A binder to this site on the (2Fe-2S) ferredoxin domain-containing protein from Cryosericum has to cover exposed hydrophobic side chains while accommodating the charged residues beside them. A loop presents phenylalanine and leucine, a strand carries glutamate and lysine, and a neighbouring helix mixes aliphatic groups with arginine.

The target sequence, possibly one domain of the full protein: MKSLYICMGSACHLKSAQSILDVFRRKIQEHQLEDVVELKGSFCLGMCAEAVPVKVNDTIVHGITVENASEMFDREVMPLIRGA

The starting nanobody: QVQLVESGGGLVQAGGSLRLSCTASGYTAEGQPNAWYRQAPGKERELVAAISDDDRPEYADSVKGRFTISRDNTKNTVSLQMDSLKPEDTAVYYCNALLNDRRTLRIDQFWGQGTQVTVSS

Computed backbone of the complex, before any changes:
């Protein structure tokens, strides 16, 4: 069981983080990953940037935005969920 | 019903200390991230301290070294020890919880009603 964290703690990211969470929720359900990964919120200090920080266990995935969330899940996040 | 109740606020002289507590009901706070925010009059609400799902603390630069966040899982409580208080720390302090519902894959955010901290010079 791996942990997929989405930073939700900054006022700058609140709406974007929720949208990215919704995309990731849908992707987890579509790929039947509910027993492989646990989707979690986190707090992150001082991170007022366009991209929302996302982490799989201890590995940070940079550059995730609302616009690219679906592509980034498939390209960057899924390999971390399925890999060792 | 999820509820967060803050306590421990009050009036204190600069250099003094206060301990805030946030008691959760309707869910188990262990293994969930929690945070303290504050809002001074006319300012945006800001994140002050956070404790991760694995009990790792983080602090805003303005409070680092003076504030300590901690969790007591037997009492379902998250606390903020505030030492060396300054007039700039005057604000309403809010407890916040992120609740992971593994069954529905939802992450809900809950706020307390706030507790006033006033630091006189």
């Amino acid at each position: 069981m791996k942990s997929l964290y989405i930073c939700m703690g900054s006022a700058c990211h609140l709406k974007s983080a929720q949208s990215i969470l919704d995309v990731f929720r849908r992707k987890i359900q579509e790929h039947q990953l509910e027993d492989v990964v646990e989707l979690k919120g986190s707090f992150c200090l001082g991170m007022c940037a366009e991209a929302v920080p996302v982490k799989v266990n201890d590995t940070i995935v940079h550059g995730i935005t609302v616009e690219n969330a679906s592509e980034m899940f498939d390209r960057e996040v899924m390999p971390l969920i399925r890999g060792a | 019903q999820v509820q967060l109740v803050e306590s421990g606020g009050g009036l204190v002289q600069a250099g003094g200390s206060l301990r805030l507590s946030c008691t959760a009901s309707g869910y188990t706070a262990e293994g969930q991230p929690n945070a303290w925010y504050r809002q001074a009059p006319g300012k945006e609400r800001e994140l002050v301290a956070a404790i991760s799902d694995d009990d790792r603390p983080e602090y805003a630069d303005s409070v680092k070294g003076r504030f300590t966040i901690s969790r007591d899982n037997t009492k379902n409580t998250v606390s903020l020890q505030m030492d060396s208080l300054k007039p700039e720390d005057t604000a309403v302090y809010y407890c916040n919880a992120l609740l992971n519902d593994r069954r529905t894959l939802r992450i809900d955010q809950f706020w307390g009603q706030g507790t006033q901290v006033t630091v006189s010079s």

Numbering runs sequentially along each chain and follows no antibody scheme. Every structure and every effect on binding described here comes from computation, with no experiment behind it.

In the starting model, the binder's P33, A35, Y37, L47, A50, N96 and L98 surround target F43, while CDR3 stretches along the target strand from E38 to S42 and reaches the helix bearing L21 and R25. Each mutant is made from and compared with the template, meaning the best design so far.

The binder is first altered by N34S, at a CDR1 asparagine that only grazes target F43. Its predicted grip stays about as it was, and the starting design remains the template. Serine is just as marginal to F43, which suggests that the amide contributes little to holding the ring.

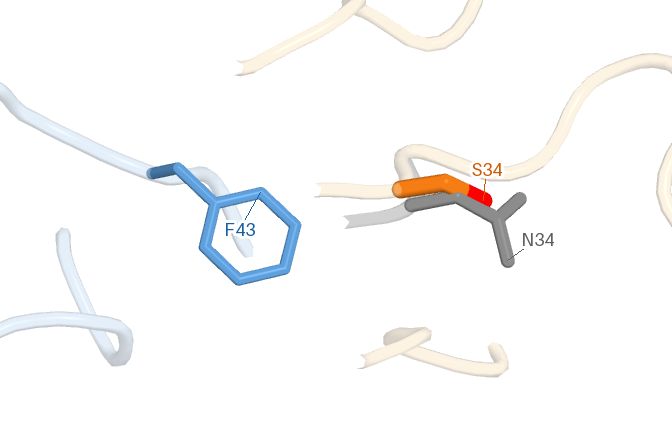
N34S is shown near target F43, with the old side chain in gray, the new one in orange and target residues in blue. Throughout, dashed lines are the polar contacts of just the one model drawn; the text goes by what most predictions agree on, which may be fewer bonds.

The E58T mutant shortens a CDR2 glutamate that rests against target L45. Set against the template, it is indistinguishable in computed binding and is not kept. Threonine hardly reaches L45. Binder D53 also stops packing against target Y5, while binder R56 is no longer near the like charge of target K55, so lost packing and eased repulsion may cancel.

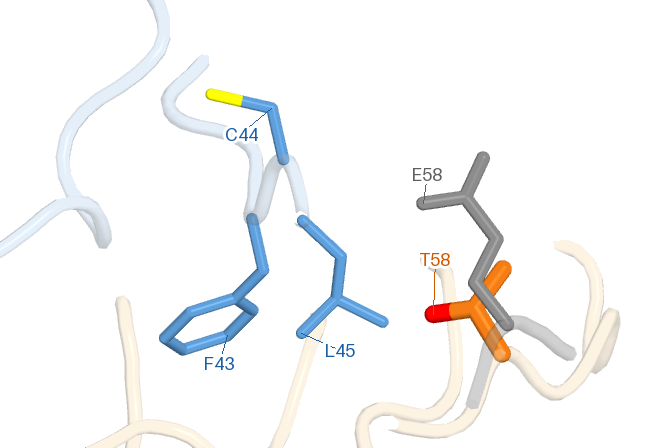
E58T is shown with target F43, C44 and L45.

P33I and I107E together replace a CDR1 proline lying against target F43 and a CDR3 isoleucine seated among target M8, L21, L39, K40 and G41. This mutant is expected to bind far less tightly than the template and is dropped. No reliable bound arrangement emerges, so its contacts are unknown. Burying a carboxylate among hydrophobic groups is a plausible cost, but losing proline's restraint on CDR1 could also matter.

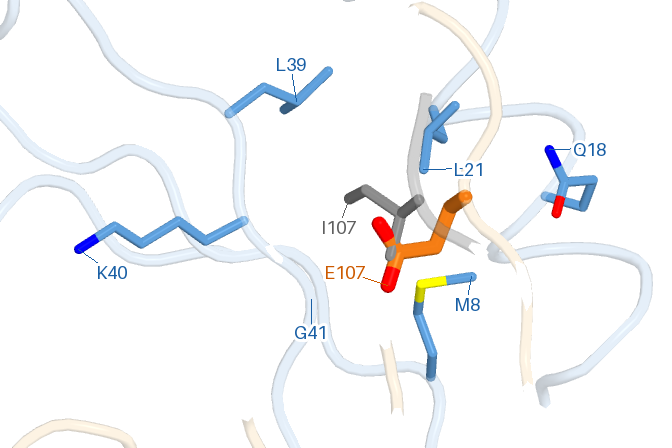
I107E is shown with the mutant laid onto the template's pose, among target M8, Q18, L21, L39, K40 and G41.

A35L enlarges a CDR1 alanine in contact with target F43, and Q109F accompanies it at a CDR3 glutamine that skims target M8, L14 and F43. The modelled grip is greatly loosened, and the template stands. Again the binder cannot be placed with confidence. Both mutations add bulk near F43 and may deny the ring room, although neither can be blamed individually.

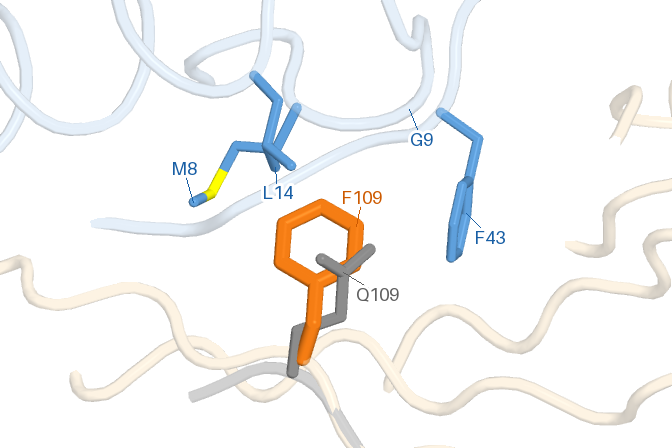
Q109F is shown with the mutant superimposed on the template's pose, near target M8, G9, L14 and F43.

N34S returns at the fringe of target F43, now paired with R103E, which reverses the charge of a CDR3 arginine lacking any stable target contact. Compared with the template, predicted binding is about equal, and neither mutation is adopted. S34 still only brushes F43, and E103 finds no partner, so the charge at this position appears to matter little.

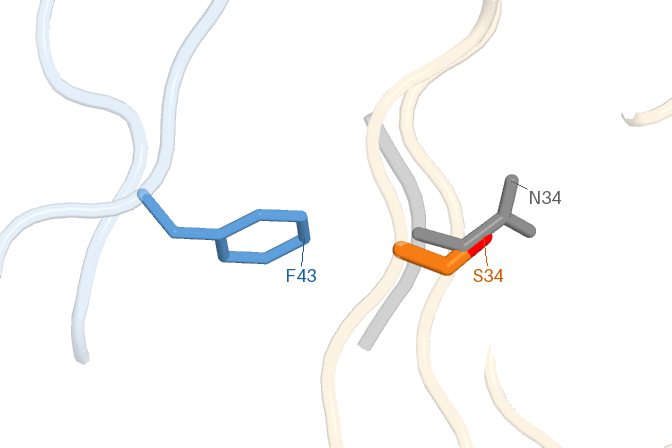
N34S from the double mutant is shown beside target F43.

The next mutant combines R102A and I107H in CDR3. The arginine hydrogen-bonds to the backbone of target E34 and leans on target E38, while the isoleucine fills the patch around target M8, L21 and L39. The mutant is predicted to bind less tightly than the template and is set aside. A102 still meets E38 but loses the hydrogen bond, and H107 keeps its packing only with L21. A flat, polar imidazole probably suits this patch poorly, though the missing arginine may share responsibility.

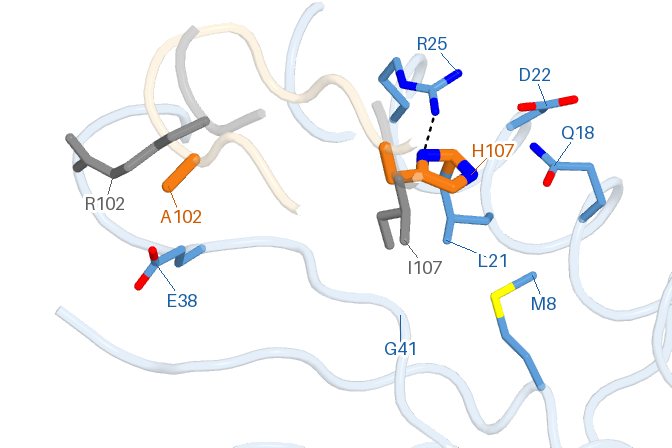
I107H and R102A are shown with target residues including M8, L21, R25, E38 and G41.

R106K changes a CDR3 arginine that sits near another positive side chain, target R25. The binder's computed hold is essentially unchanged, and the template keeps its arginine. Lysine makes no lasting target contact, and binder R56 no longer lies close to target K55. Since relieving these like-charge pairings brings no clear gain, they are probably mild, perhaps because water screens them.

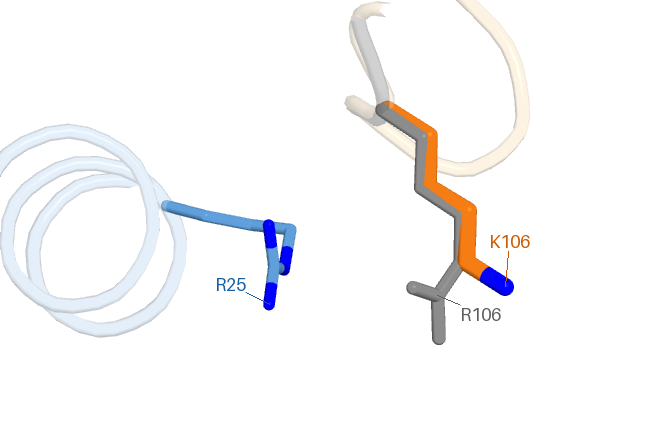
R106K is shown with target R25.

L98I and R106Q shift the branch point of a CDR3 leucine lying over target G41, S42 and F43, and remove the positive charge near target R25. Against the template, modelled binding comes out much the same, so the pair is left behind. I98 adds target M8 to its contacts, Q106 grazes R25, and binder L47 reaches target G9. However, binder D53 loses its hydrogen bond and packing with target Y5, and binder L105 leaves target Q29. The gains and losses may simply balance.

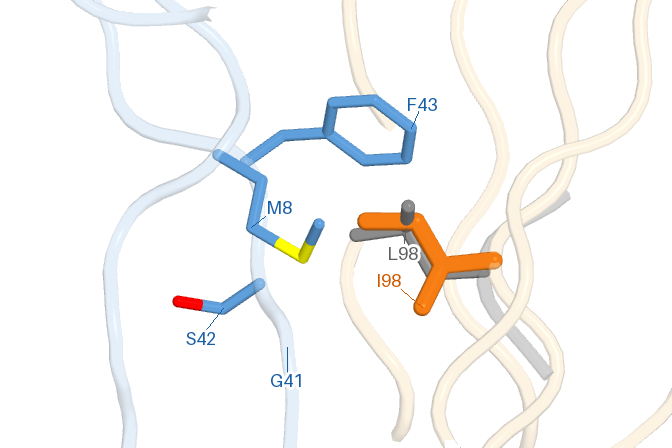
L98I is shown against target M8, G41, S42 and F43.

N34S, on the margin of target F43, is next combined with N100S, at a CDR3 asparagine resting on target K40. This mutant is expected to bind more tightly, and it becomes the template with both serines. S34 remains peripheral, and S100 lightly touches target L39, K40 and G41. Because N34S alone is neutral, N100S is the likelier source of the gain. A smaller polar side chain may let CDR3 settle more comfortably along the strand, although no added packing shows this.

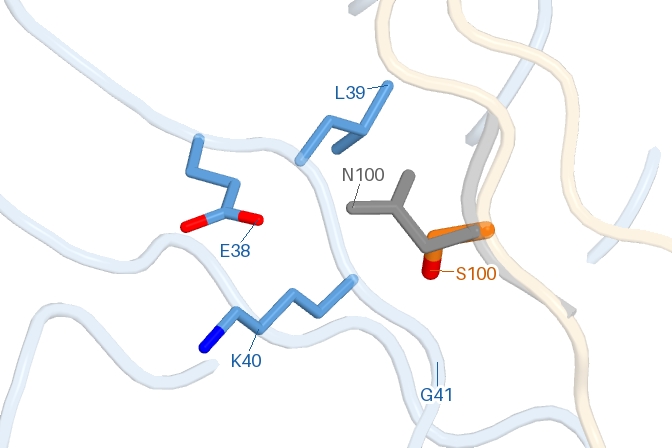
N100S is shown alongside target E38, L39, K40 and G41.

The binder is then altered by A35M, lengthening the CDR1 alanine whose methyl group meets target F43. Its predicted grip is loosened, and alanine is retained. Methionine still touches F43, and binder S52 and E58 now do too, but binder Y37, L47 and N96 all lose their packing with the ring. The longer chain seems to displace F43 from its seat, a reading consistent with the earlier mutant containing A35L.

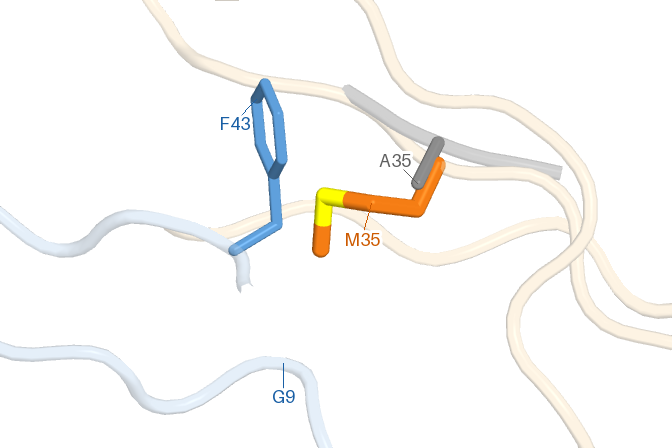
A35M is shown with target G9 and F43.

I107V trims one carbon from the CDR3 isoleucine that contacts target M8, L21, L39, K40 and G41. Set against the template, its computed binding is superior, and the mutation is carried forward. Valine keeps M8, L21 and K40 but gives up packing with L39 and G41, and the backbone of binder L105 loses its hydrogen bond to target R25. These contacts do not explain the gain. Valine may fit with less strain while preserving the aliphatic character that glutamate and histidine lack.

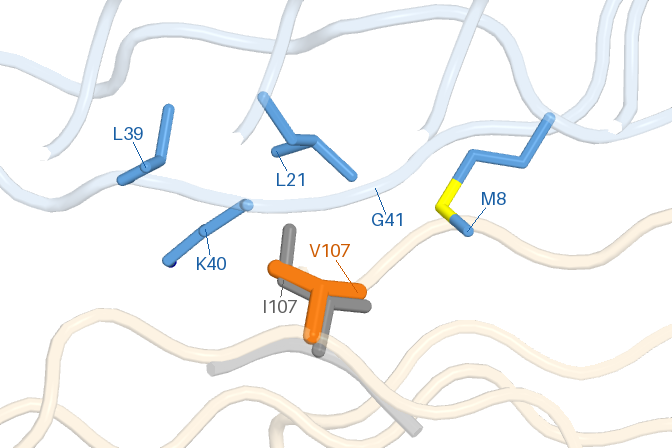
I107V is shown among target M8, L21, L39, K40 and G41.

T104L replaces a CDR3 threonine in glancing contact with target R25 and Q29. By prediction, the mutant should bind less tightly than the template, so threonine stays. Leucine only skims R25, while binder V107 regains packing with target G41, and neither change accounts for the decline. Possibly a small, polar, beta-branched residue supports the loop's shape, whereas leucine adds a hydrophobic group with little to bury it.

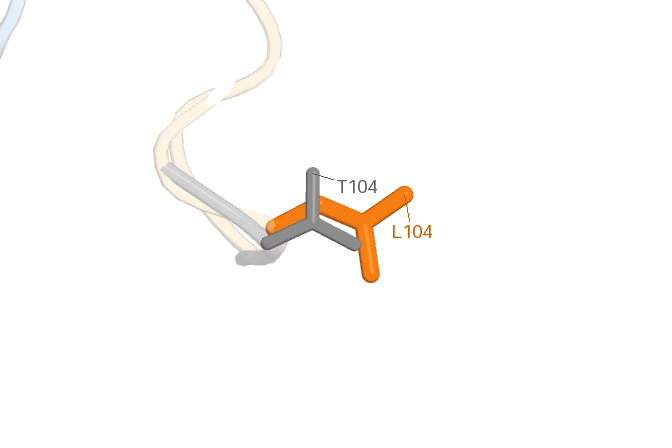
T104L is shown, with no target residue close enough to draw.

E30R reverses the charge of a CDR1 glutamate that has no persistent contact with the target. The modelled grip is left about where it was, and the template is unchanged. Arginine engages nothing on the target either, so this position is probably too remote for its charge to count.

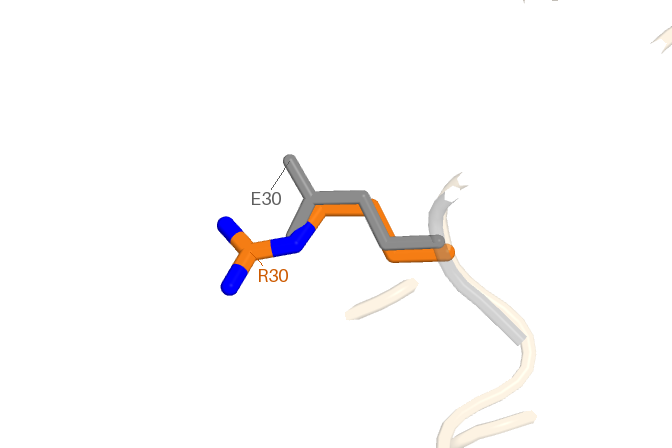
E30R is shown without target residues, as none lies near enough.

L99V and D101N shrink a leucine and neutralize an aspartate on either side of binder S100, neither of them in steady contact with the target. Compared with the template, this mutant has stronger predicted binding, and both mutations are kept. V99 and N101 also stay clear of the target, so direct contacts offer no explanation. The pair may favor the bound shape of CDR3, or losing a negative charge may ease the approach to target E38, but their contributions cannot be separated.

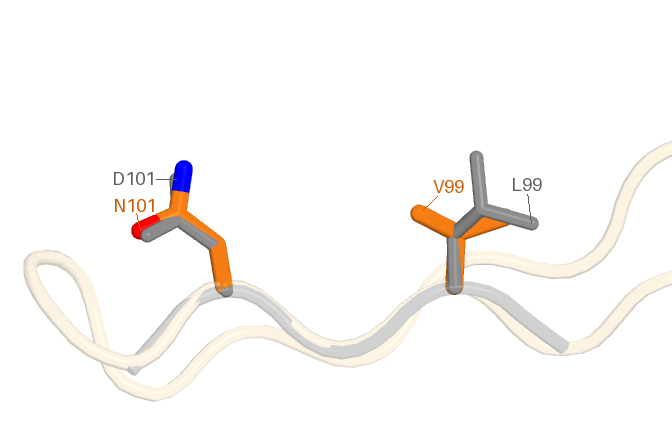
L99V and D101N are shown, with no target residue within drawing range.

G31Y and R102Y put tyrosines in place of a CDR1 glycine that brushes target K40 and the CDR3 arginine, which in this template lies against target E38 and forms a salt bridge with it. The mutant is expected to bind far less tightly and is discarded. Neither tyrosine makes a lasting target contact. Losing the charge pair is a likely cost, in keeping with the decline of the mutant containing R102A, but replacing a flexible glycine could also distort CDR1.

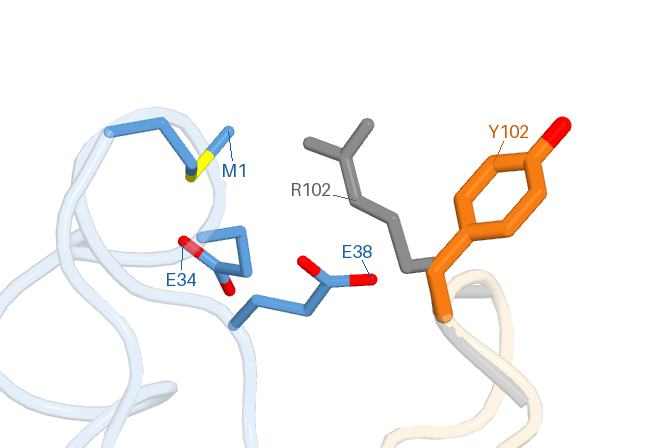
R102Y is shown with target M1, E34 and E38.

T28S removes a methyl group from a CDR1 threonine with no regular partner on the target. The binder's computed hold stays about the same, and the mutation is not taken up. Serine is equally uninvolved, which suggests that the methyl group has little role at the interface.

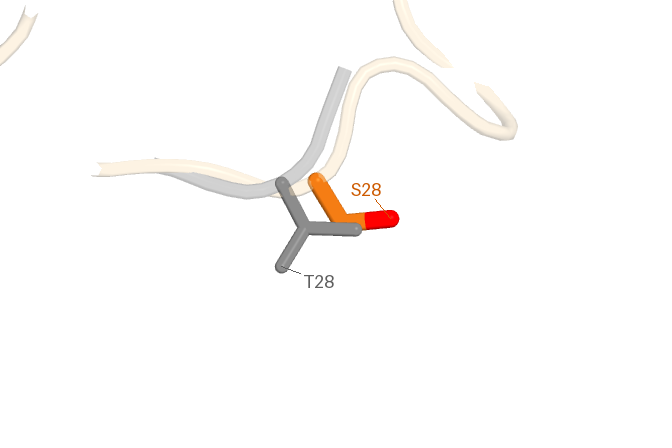
T28S is shown, with the target too distant for any of its residues to be drawn.

P33G and L105W remove the CDR1 proline ring that meets target F43 and enlarge the CDR3 leucine lying across target R25, I28 and Q29. Set against the template, predicted binding is far inferior, and both are rejected. G33 scarcely reaches F43. W105 keeps R25 and I28, leaves Q29 and extends to target L4, L21 and L39, while the backbone of binder T104 gains a hydrogen bond to R25. Meanwhile, binder V107 loses target L21 and K40, and binder R102 loses its salt bridge to target E38. The indole may win its contacts by displacing its neighbours, and glycine may slacken the enclosure of F43, but neither effect is isolated.

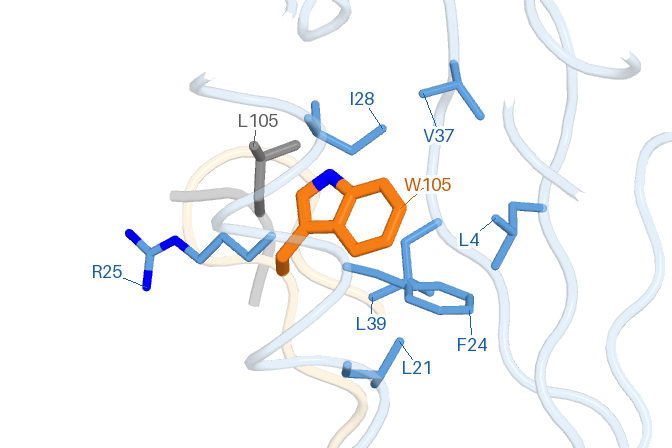
L105W is shown among target L4, L21, F24, R25, I28, V37 and L39.

The best design overall carries N34S, L99V, N100S, D101N and I107V. It is predicted to bind far better than the starting nanobody, with moderate confidence in the modelled interface.

Its sequence: QVQLVESGGGLVQAGGSLRLSCTASGYTAEGQPSAWYRQAPGKERELVAAISDDDRPEYADSVKGRFTISRDNTKNTVSLQMDSLKPEDTAVYYCNALVSNRRTLRVDQFWGQGTQVTVSS

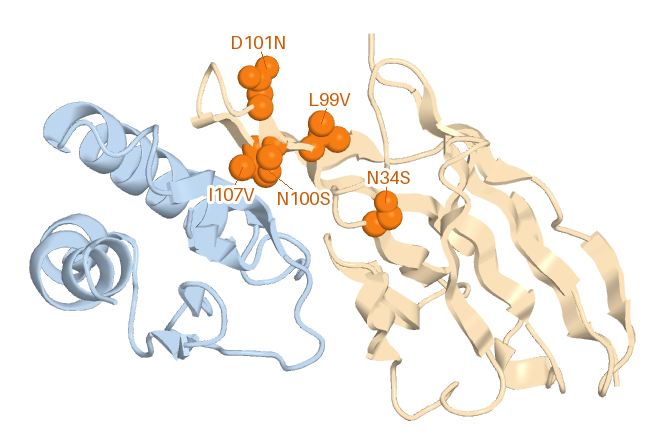
The whole final complex is shown with the target in pale blue, the binder in pale orange and the side chains that differ from the start as orange spheres.

The predictions favor a binder that encloses target F43 without crowding it. Binder P33, A35, Y37, L47, A50, N96 and L98 form that enclosure, with Y37 also hydrogen-bonding to the backbone of target G9 and L47 covering target L45. Position 35 is best kept small, while position 98 appears to accept either leucine or isoleucine. Keeping binder P33 and Q109 is prudent, although both are changed only in double mutants. In the final model, Q109 hydrogen-bonds to the backbone of target M8.

Along the strand and helix, the predictions favor compact aliphatic groups flanked by matched polar ones. Binder position 107 prefers valine against target M8 and L21, and leucine at 105 covers target R25, I28 and Q29. A small polar residue suits position 100, where the final serine hydrogen-bonds to the backbone of target L39. Binder R102 and D53 supply opposite charges for target E38 and K40, and V99 and N101 are best carried together. Charge changes at binder positions 30, 103 and 106 offer little. The things to avoid are bulk at 35 and leucine at 104 and, on the weaker evidence of paired mutations, polar or charged groups at 107, loss of the arginine at 102, and large aromatics at 31, 105 or 109.